# Mutating a minibinder against an SbtR-like domain

The target is an SbtR-like C-terminal domain-containing transcriptional regulator from Actinomycetes.

Target sequence: MAPSPCFATREALVDALAVWVTQRFAAAVEAAHPDTAPPLVALYQTTANVLGVKVGWGFAMSQATSADPEVARVHGEVRDTCERLFRRARDAGVLRADVDIAWTRRVYYALIHEAAQNRDEKDADALATLVVDTLLRGAGTPHPDRL

Starting binder: SEEEEKKLKELVKEIVRDIVERKVEEVLEESGGPDEEDEKKIARIYKKMKDIYKDFLDAAREIMAAAQ

Predicted complex (target, then binder):
Amino acid sequence: MAPSPCFATREALVDALAVWVTQRFAAAVEAAHPDTAPPLVALYQTTANVLGVKVGWGFAMSQATSADPEVARVHGEVRDTCERLFRRARDAGVLRADVDIAWTRRVYYALIHEAAQNRDEKDADALATLVVDTLLRGAGTPHPDRL
Amino acid sequence: SEEEEKKLKELVKEIVRDIVERKVEEVLEESGGPDEEDEKKIARIYKKMKDIYKDFLDAAREIMAAAQ
């Protein structure tokens, strides 16, 4: 017998799993109290919590541009929460006043992607420190438009 | 039931296989060619395939249970 209407195709199951995995990351983010905790604390705790979700970052990100409404909704919620945290961090002076919030979030996601590839070899707290320190100190030159 | 569970397991196995293969492909693309360190990374990825399968199968079961 074919799967129920919910899982009639492989694609339907992939969408459902994408929602499920992304909700695990959303829960990890919310557990760090991103709207209320001091911004720097929330940055480290969010990162550690996200890296503590042992599987699925790559899969979740592969579905970030899905046309499925529920997948898109859950991804949007996570992105919005992260951008709110970055705005709080900028307002508090943790991030420079002139940072682009959306760019900062994209860089943050790229750093998490790289860290997640090494999750088995290093503990989540150590990787979180590396990610946040890299984000806050940068790996390159000062912003070009100031010169 | 029993038939639905069997089909669900096969679908999840397919999905997990594709995830693992994509992850391996990413390792190979970054290096420009496999070396001994890449081979160790790839071996660890395949070693974890069983754990990934269990997590995704449990997730699929939770989703189906909530829909009832």

Every structure here is modelled, and every outcome comes from comparing predictions rather than from measurement.

1. The reference is the best design so far, initially the starting binder. What does A59S, in its second helix, do? Result: The mutation is predicted to be strongly deleterious. Binder Ala59 rests against the target's Trp20, whereas the serine mutant has no reliable docked position. A polar hydroxyl may be poorly tolerated against this aromatic ring.

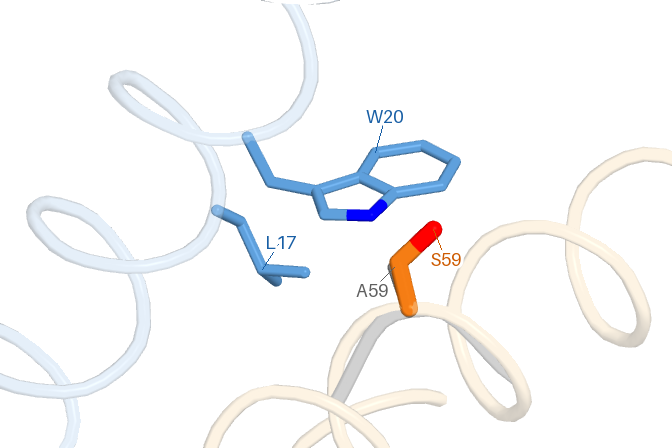
A59S is overlaid on the reference pose near target Leu17 and Trp20, with the old side chain gray, the new one orange and target residues blue. Only one of the repeated predictions is pictured each time, with dashes for its possible hydrogen bonds; the discussion ignores those that don't recur across predictions.

2. How does F56Y, also in the second helix, fare? Result: It is predicted to be neutral, so the reference stays. Like phenylalanine, tyrosine contacts target Leu17 and Val21, but it trades Phe59 for Val55. The pose shifts, separating binder Arg44 from target Glu121 and breaking binder Glu62's hydrogen bond to target Trp20. The site appears to accept either ring.

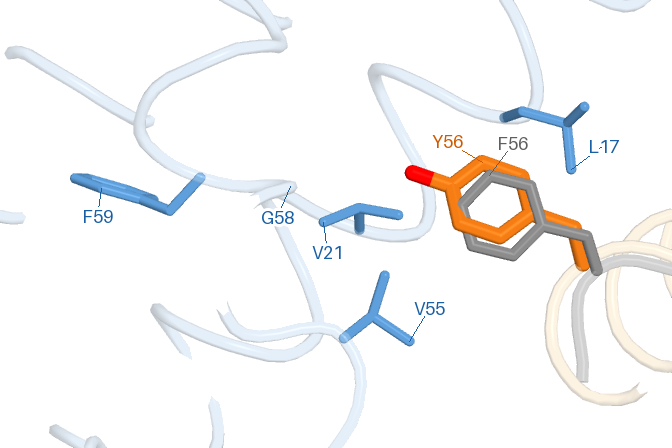
F56Y is shown with target Leu17, Val21, Val55 and Phe59.

3. What follows from K48R in the second helix? Result: The mutant is predicted to bind about as well as the reference and is not kept. Lysine forms a salt bridge with target Asp120. Arginine still touches Asp120, but replaces the bridge with a hydrogen bond to the backbone of target Lys54, apparently an even exchange.

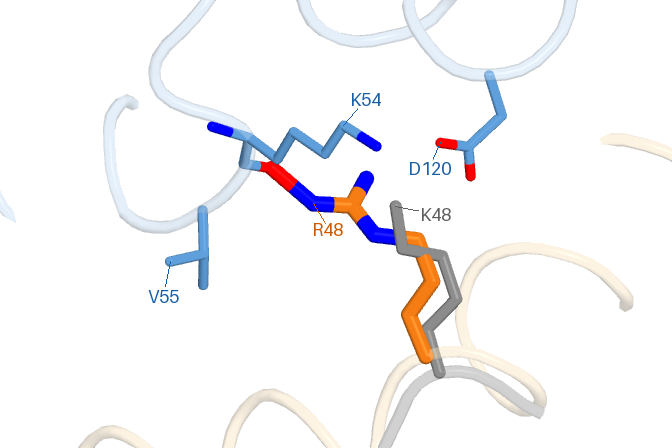
K48R is shown with target Lys54, Val55 and Asp120.

4. What happens when R44Y and E62N both alter the second helix? Result: The mutant is expected to be a weaker binder. Tyr44 gives up arginine's salt bridge to target Glu121 and only grazes target Asn118 and Arg119. The shorter Asn62 loses glutamate's hydrogen bond to target Trp20. Both bonds also vanish in the neutral F56Y mutant, so their loss is an incomplete explanation.

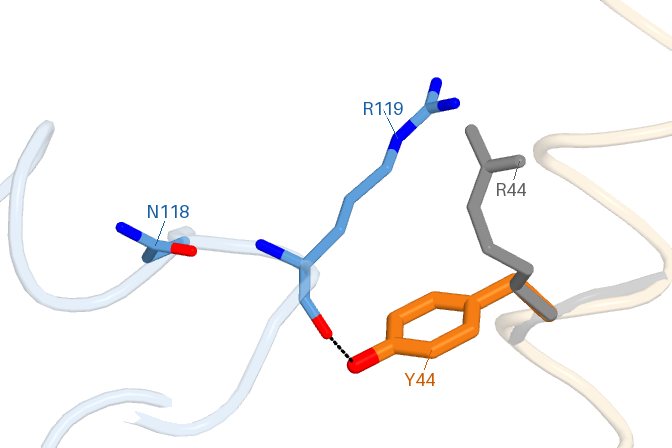
R44Y is shown near target Asn118 and Arg119, with the old binder overlaid on the new pose.

5. How do I15F and E30S, in the first helix, affect the design? Result: The pair is predicted to be strongly deleterious, and the mutant cannot be placed with confidence. Binder Ile15 nestles among target Arg10, Leu13, Val14 and Leu17, while binder Glu30 has no lasting contact. Crowding by the larger ring is plausible, though neither mutation is tested alone.

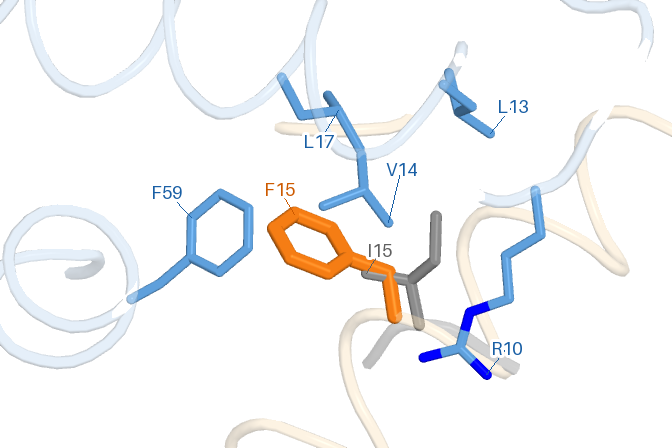
I15F is overlaid on the reference pose among target Arg10, Leu13, Val14, Leu17 and Phe59.

6. What is the effect of K23M in the first helix? Result: The prediction is neutral, and the reference stands. Lysine only brushes target Gln117, and uncharged methionine finds no stable partner, so there seems little to lose in this pose. Elsewhere, binder Ile63 slips off target Trp20.

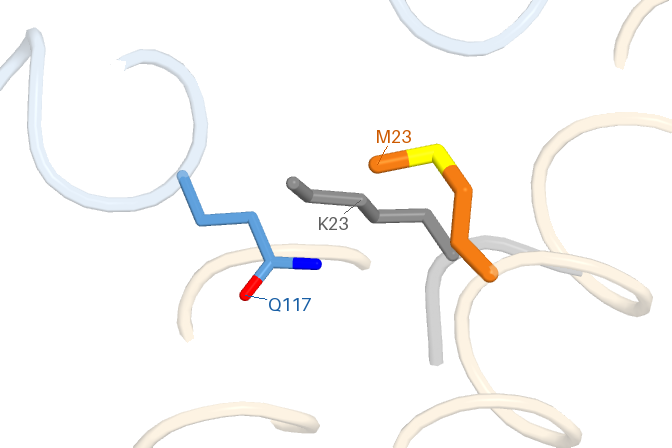
K23M is shown with target Gln117.

7. How does the second helix respond to A60W? Result: This mutant is predicted to bind far worse. Binder Ala60 sits just within reach of target Phe7, Leu13 and Leu17. Tryptophan could in principle extend this hydrophobic contact, but no convincing complex emerges, suggesting that the space is too small for it.

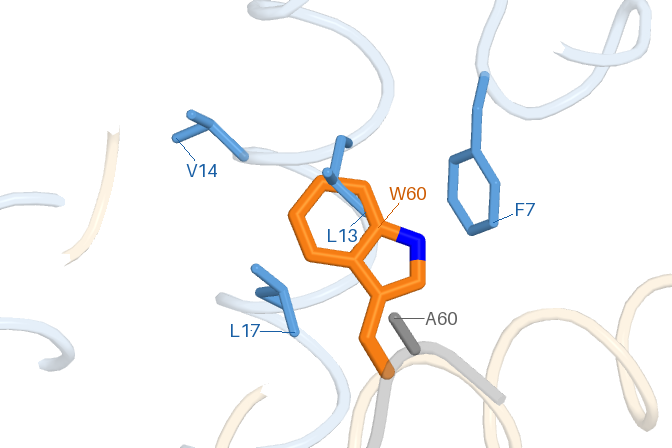
A60W is overlaid on the reference pose beside target Phe7, Leu13, Val14 and Leu17.

8. What comes of combining E4A and E26H in the first helix? Result: Together they are predicted to be deleterious. Binder Glu4 has no persistent partner and Glu26 merely skims target His113; neither replacement engages the target. Binder Met64 gains target Cys6, while binder Arg44 stops resting against target Glu121. These small changes do not clearly explain the decline.

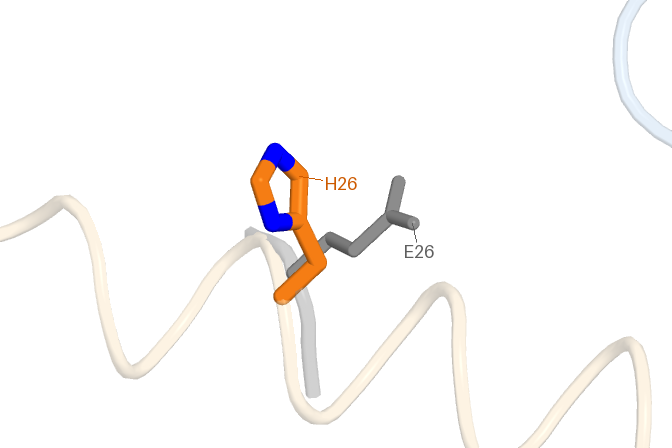
E26H is shown with the old binder overlaid on the new pose and no target residue close enough to draw.

9. What does I63R do late in the second helix? Result: A much weaker binder is expected. Isoleucine lies against target Phe7, Ala16 and Trp20, and with arginine the pose becomes uncertain. A long, charged side chain probably cannot settle into this nonpolar patch without a costly loss of contact with water.

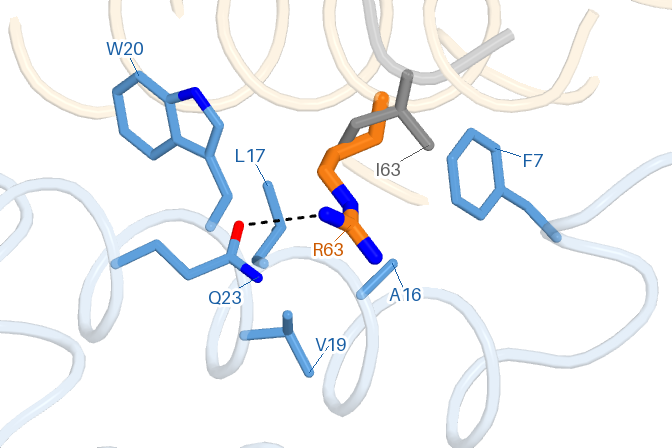
I63R is shown with target Phe7, Ala16, Leu17 and Trp20.

10. What happens with L11Y in the first helix and F56Y in the second? Result: The mutant is predicted to bind better and becomes the reference. Binder Tyr11 keeps leucine's contacts with target Arg10 and Leu13, adds Phe7 and Thr9, and hydrogen-bonds to the backbone of Ala8. Binder Tyr56 retains target Leu17 but exchanges Val21 and Phe59 for Val55 and Met61. Tyrosine offers both a broad ring and a hydroxyl, which plausibly suits the target loop beside position 11. F56Y alone is neutral, but without a separate L11Y mutant, the gain could still require both.

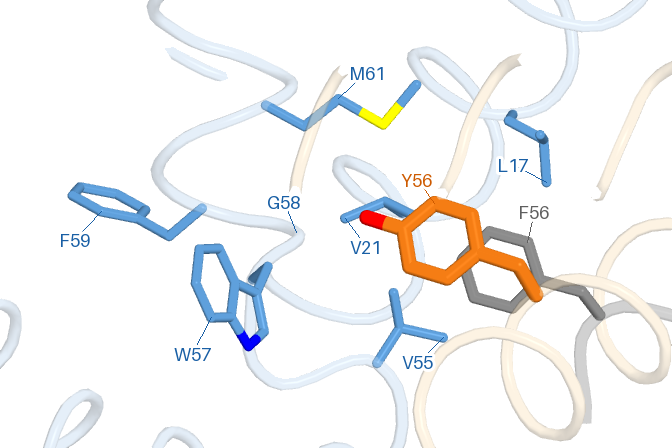
F56Y is shown with target Leu17, Val21, Val55, Phe59 and Met61.

11. With both tyrosines in place, how does K48D fare? Result: The mutation is predicted to be deleterious. Lysine's salt bridge with target Asp120 gives way to neighboring negative charges. Binder Tyr11 also loses target Phe7, although binder Ile19 gains target Met61 and Thr65. Since arginine is tolerated here without the bridge, repulsion is the likelier cause.

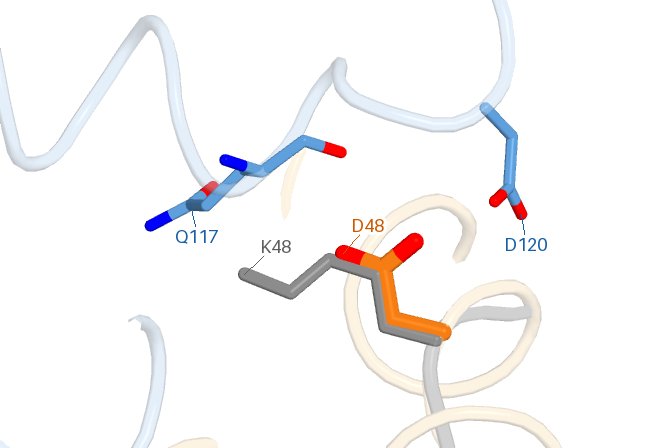
K48D is shown near target Gln117 and Asp120, with the old binder overlaid on the new pose.

12. What does K23R do to this reference? Result: It is predicted to be strongly beneficial and is carried forward. Binder Lys23 now lies against target Trp57 and hydrogen-bonds to Gln117. Arginine loses both contacts and approaches the like-charged target Arg119, so its own contacts do not explain the gain. Elsewhere, binder Asp55 and Tyr56 meet target Trp57, and Tyr56 hydrogen-bonds to the backbone of target Ala60, while binder Arg44 loses its salt bridge to target Glu121. The benefit may come from this rearrangement.

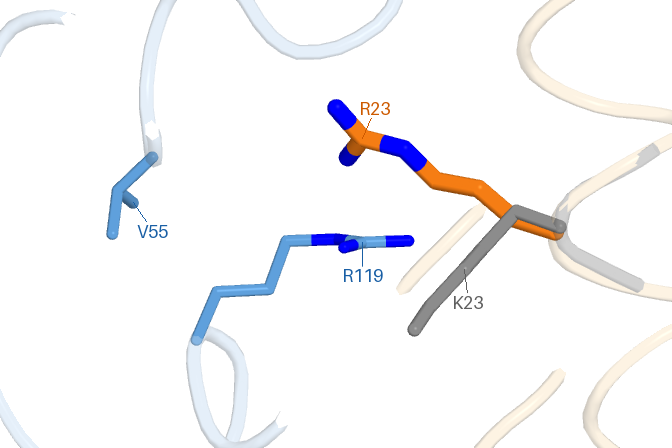
K23R is shown near target Val55 and Arg119, with the old binder overlaid on the new pose.

13. What follows from E26H in the first helix and A67M near the binder's end? Result: The pair is predicted to be neutral and is not retained. His26 replaces glutamate's salt bridge to target Arg119 with a hydrogen bond and side-chain contact. Met67 reaches target Phe7, which alanine does not, while binder Lys48 loses its bridge to target Asp120. The gains and losses may cancel.

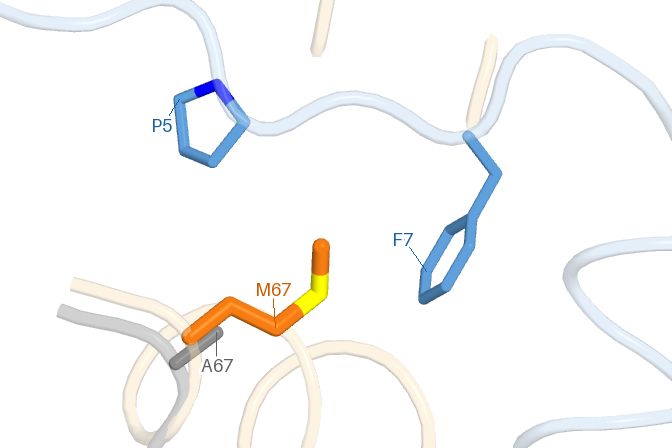
A67M is shown with target Pro5 and Phe7.

14. How do R23Y and E26D, neighbors on the first helix, change the outcome? Result: The mutant is predicted to bind far worse. Tyr23 avoids arginine's like-charge pairing, contacts target Trp57, His113 and Gln117, and hydrogen-bonds to Gln117. However, the shorter Asp26 loses the bridge to target Arg119, binder Ile15 and Ile19 leave target Phe59, and binder Lys48 loses target Asp120. The new contacts may come at the expense of the wider fit, though either mutation could be responsible.

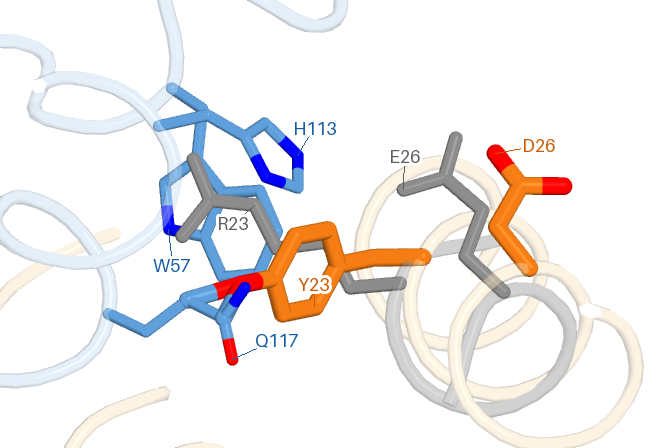
R23Y and E26D are shown near target Trp57, His113 and Gln117, with the old binder overlaid on the new pose.

15. What is the effect of M64Y late in the second helix? Result: No real change in binding is predicted, so methionine stays. Met64 touches target Phe7, whereas tyrosine contacts target Cys6 and hydrogen-bonds to the backbone of Ser4. This target loop seems to accommodate either arrangement.

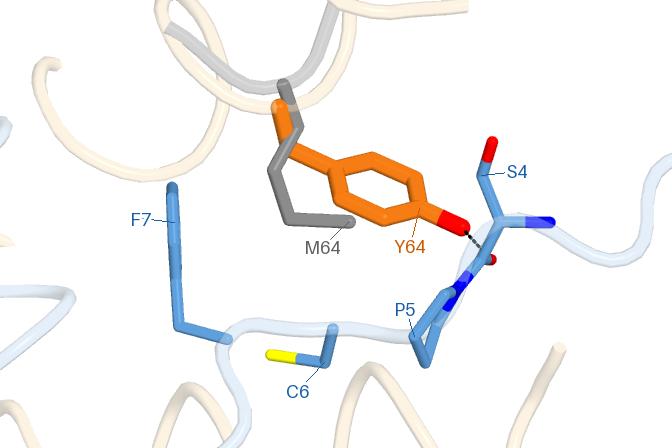
M64Y is shown with target Ser4, Pro5, Cys6 and Phe7.

16. What does the first-helix charge reversal E29R do? Result: It is predicted to be neutral, leaving the reference unchanged. Neither side chain holds a contact with the target, which probably explains why charge matters little here. Binder Arg22 newly touches target Phe59 without evident benefit.

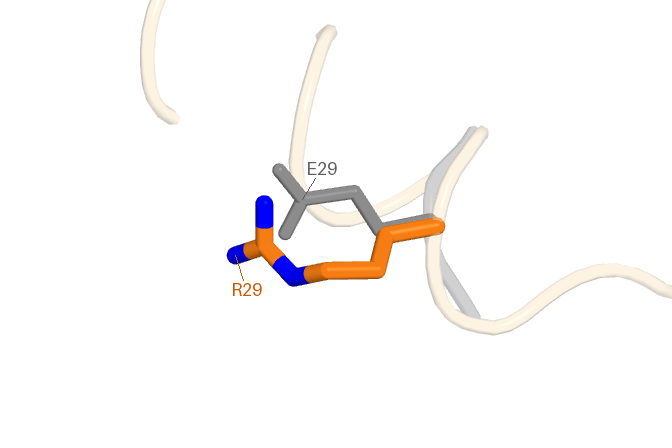
E29R is shown with no target residue close enough to draw.

17. How does E30D, also in the first helix, compare? Result: The mutant is expected to be an equally good binder and is not adopted. Aspartate preserves the charge on a shorter side chain, and neither residue engages the target consistently, so the length appears unimportant.

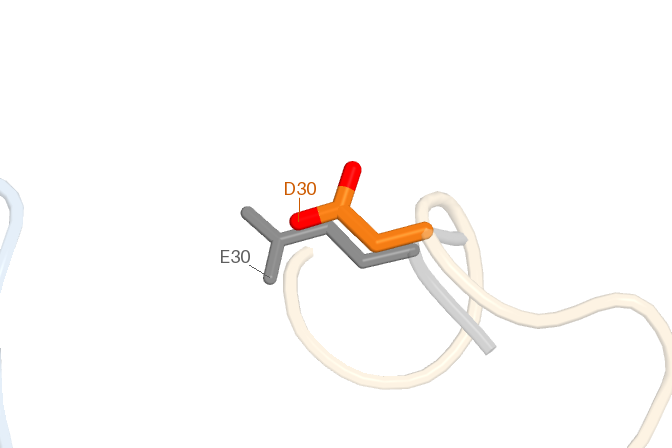
E30D is shown with no target residue near enough to include.

18. What happens when E4Y in the first helix accompanies I63R in the second? Result: The combination is predicted to be strongly deleterious, with no dependable pose. In the reference, binder Glu4 touches target Ser4 and Cys6, and binder Ile63 lies among target Phe7, Ala16, Leu17 and Trp20. I63R alone is similarly damaging in the starting binder, so it may suffice here, leaving the effect of E4Y unknown.

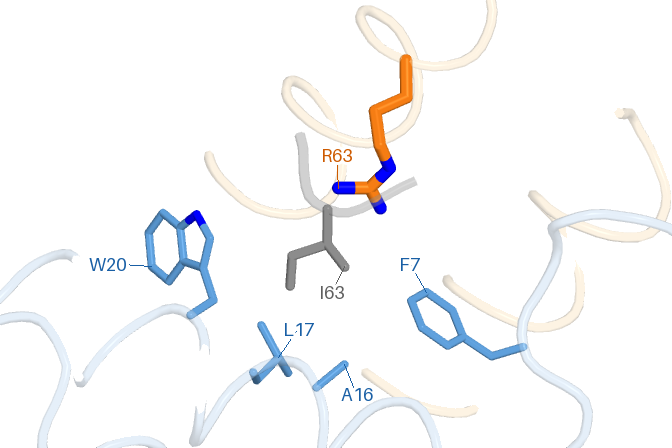
I63R is overlaid on the reference pose among target Phe7, Ala16, Leu17 and Trp20.

The best design overall carries L11Y, K23R and F56Y. It has a confidently modelled interface and is predicted to bind far better than the starting binder.

Final binder: SEEEEKKLKEYVKEIVRDIVERRVEEVLEESGGPDEEDEKKIARIYKKMKDIYKDYLDAAREIMAAAQ

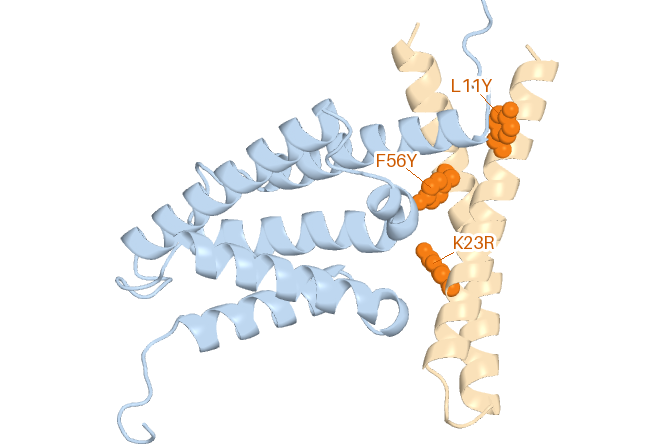
The final complex is shown with the target pale blue, the binder pale orange and the side chains changed by L11Y, K23R and F56Y as orange spheres.

The predictions favor a closely fitted hydrophobic core. On the binder's second helix, that means small alanines at 59 and 60, near target Trp20 and Leu17 respectively, and nonpolar Ile63 against target Phe7, Ala16, Leu17 and Trp20. On the first helix, binder Ile15 and Ile19 cover target Phe59, with Ile15 also reaching Leu13 and Val14. Tyrosines at binder positions 11 and 56 are favored as a pair, combining ring contacts with hydrogen bonds to the backbone of target Ala8 and Ala60.

Around this core, the favored design pairs binder Glu14 and Asp18 with target Arg10, binder Glu26 with target Arg119, and binder Lys48 with target Asp120. Arginine is preferred at binder position 23, apparently for an indirect reason, while positions 29, 30 and 64 tolerate the single mutations tried. The predictions argue against a hydroxyl at 59, bulk at 60 and possibly 15, a positive charge at 63 and a negative charge at 48. They also caution against pursuing new contacts that displace the binder's first helix from target Phe59.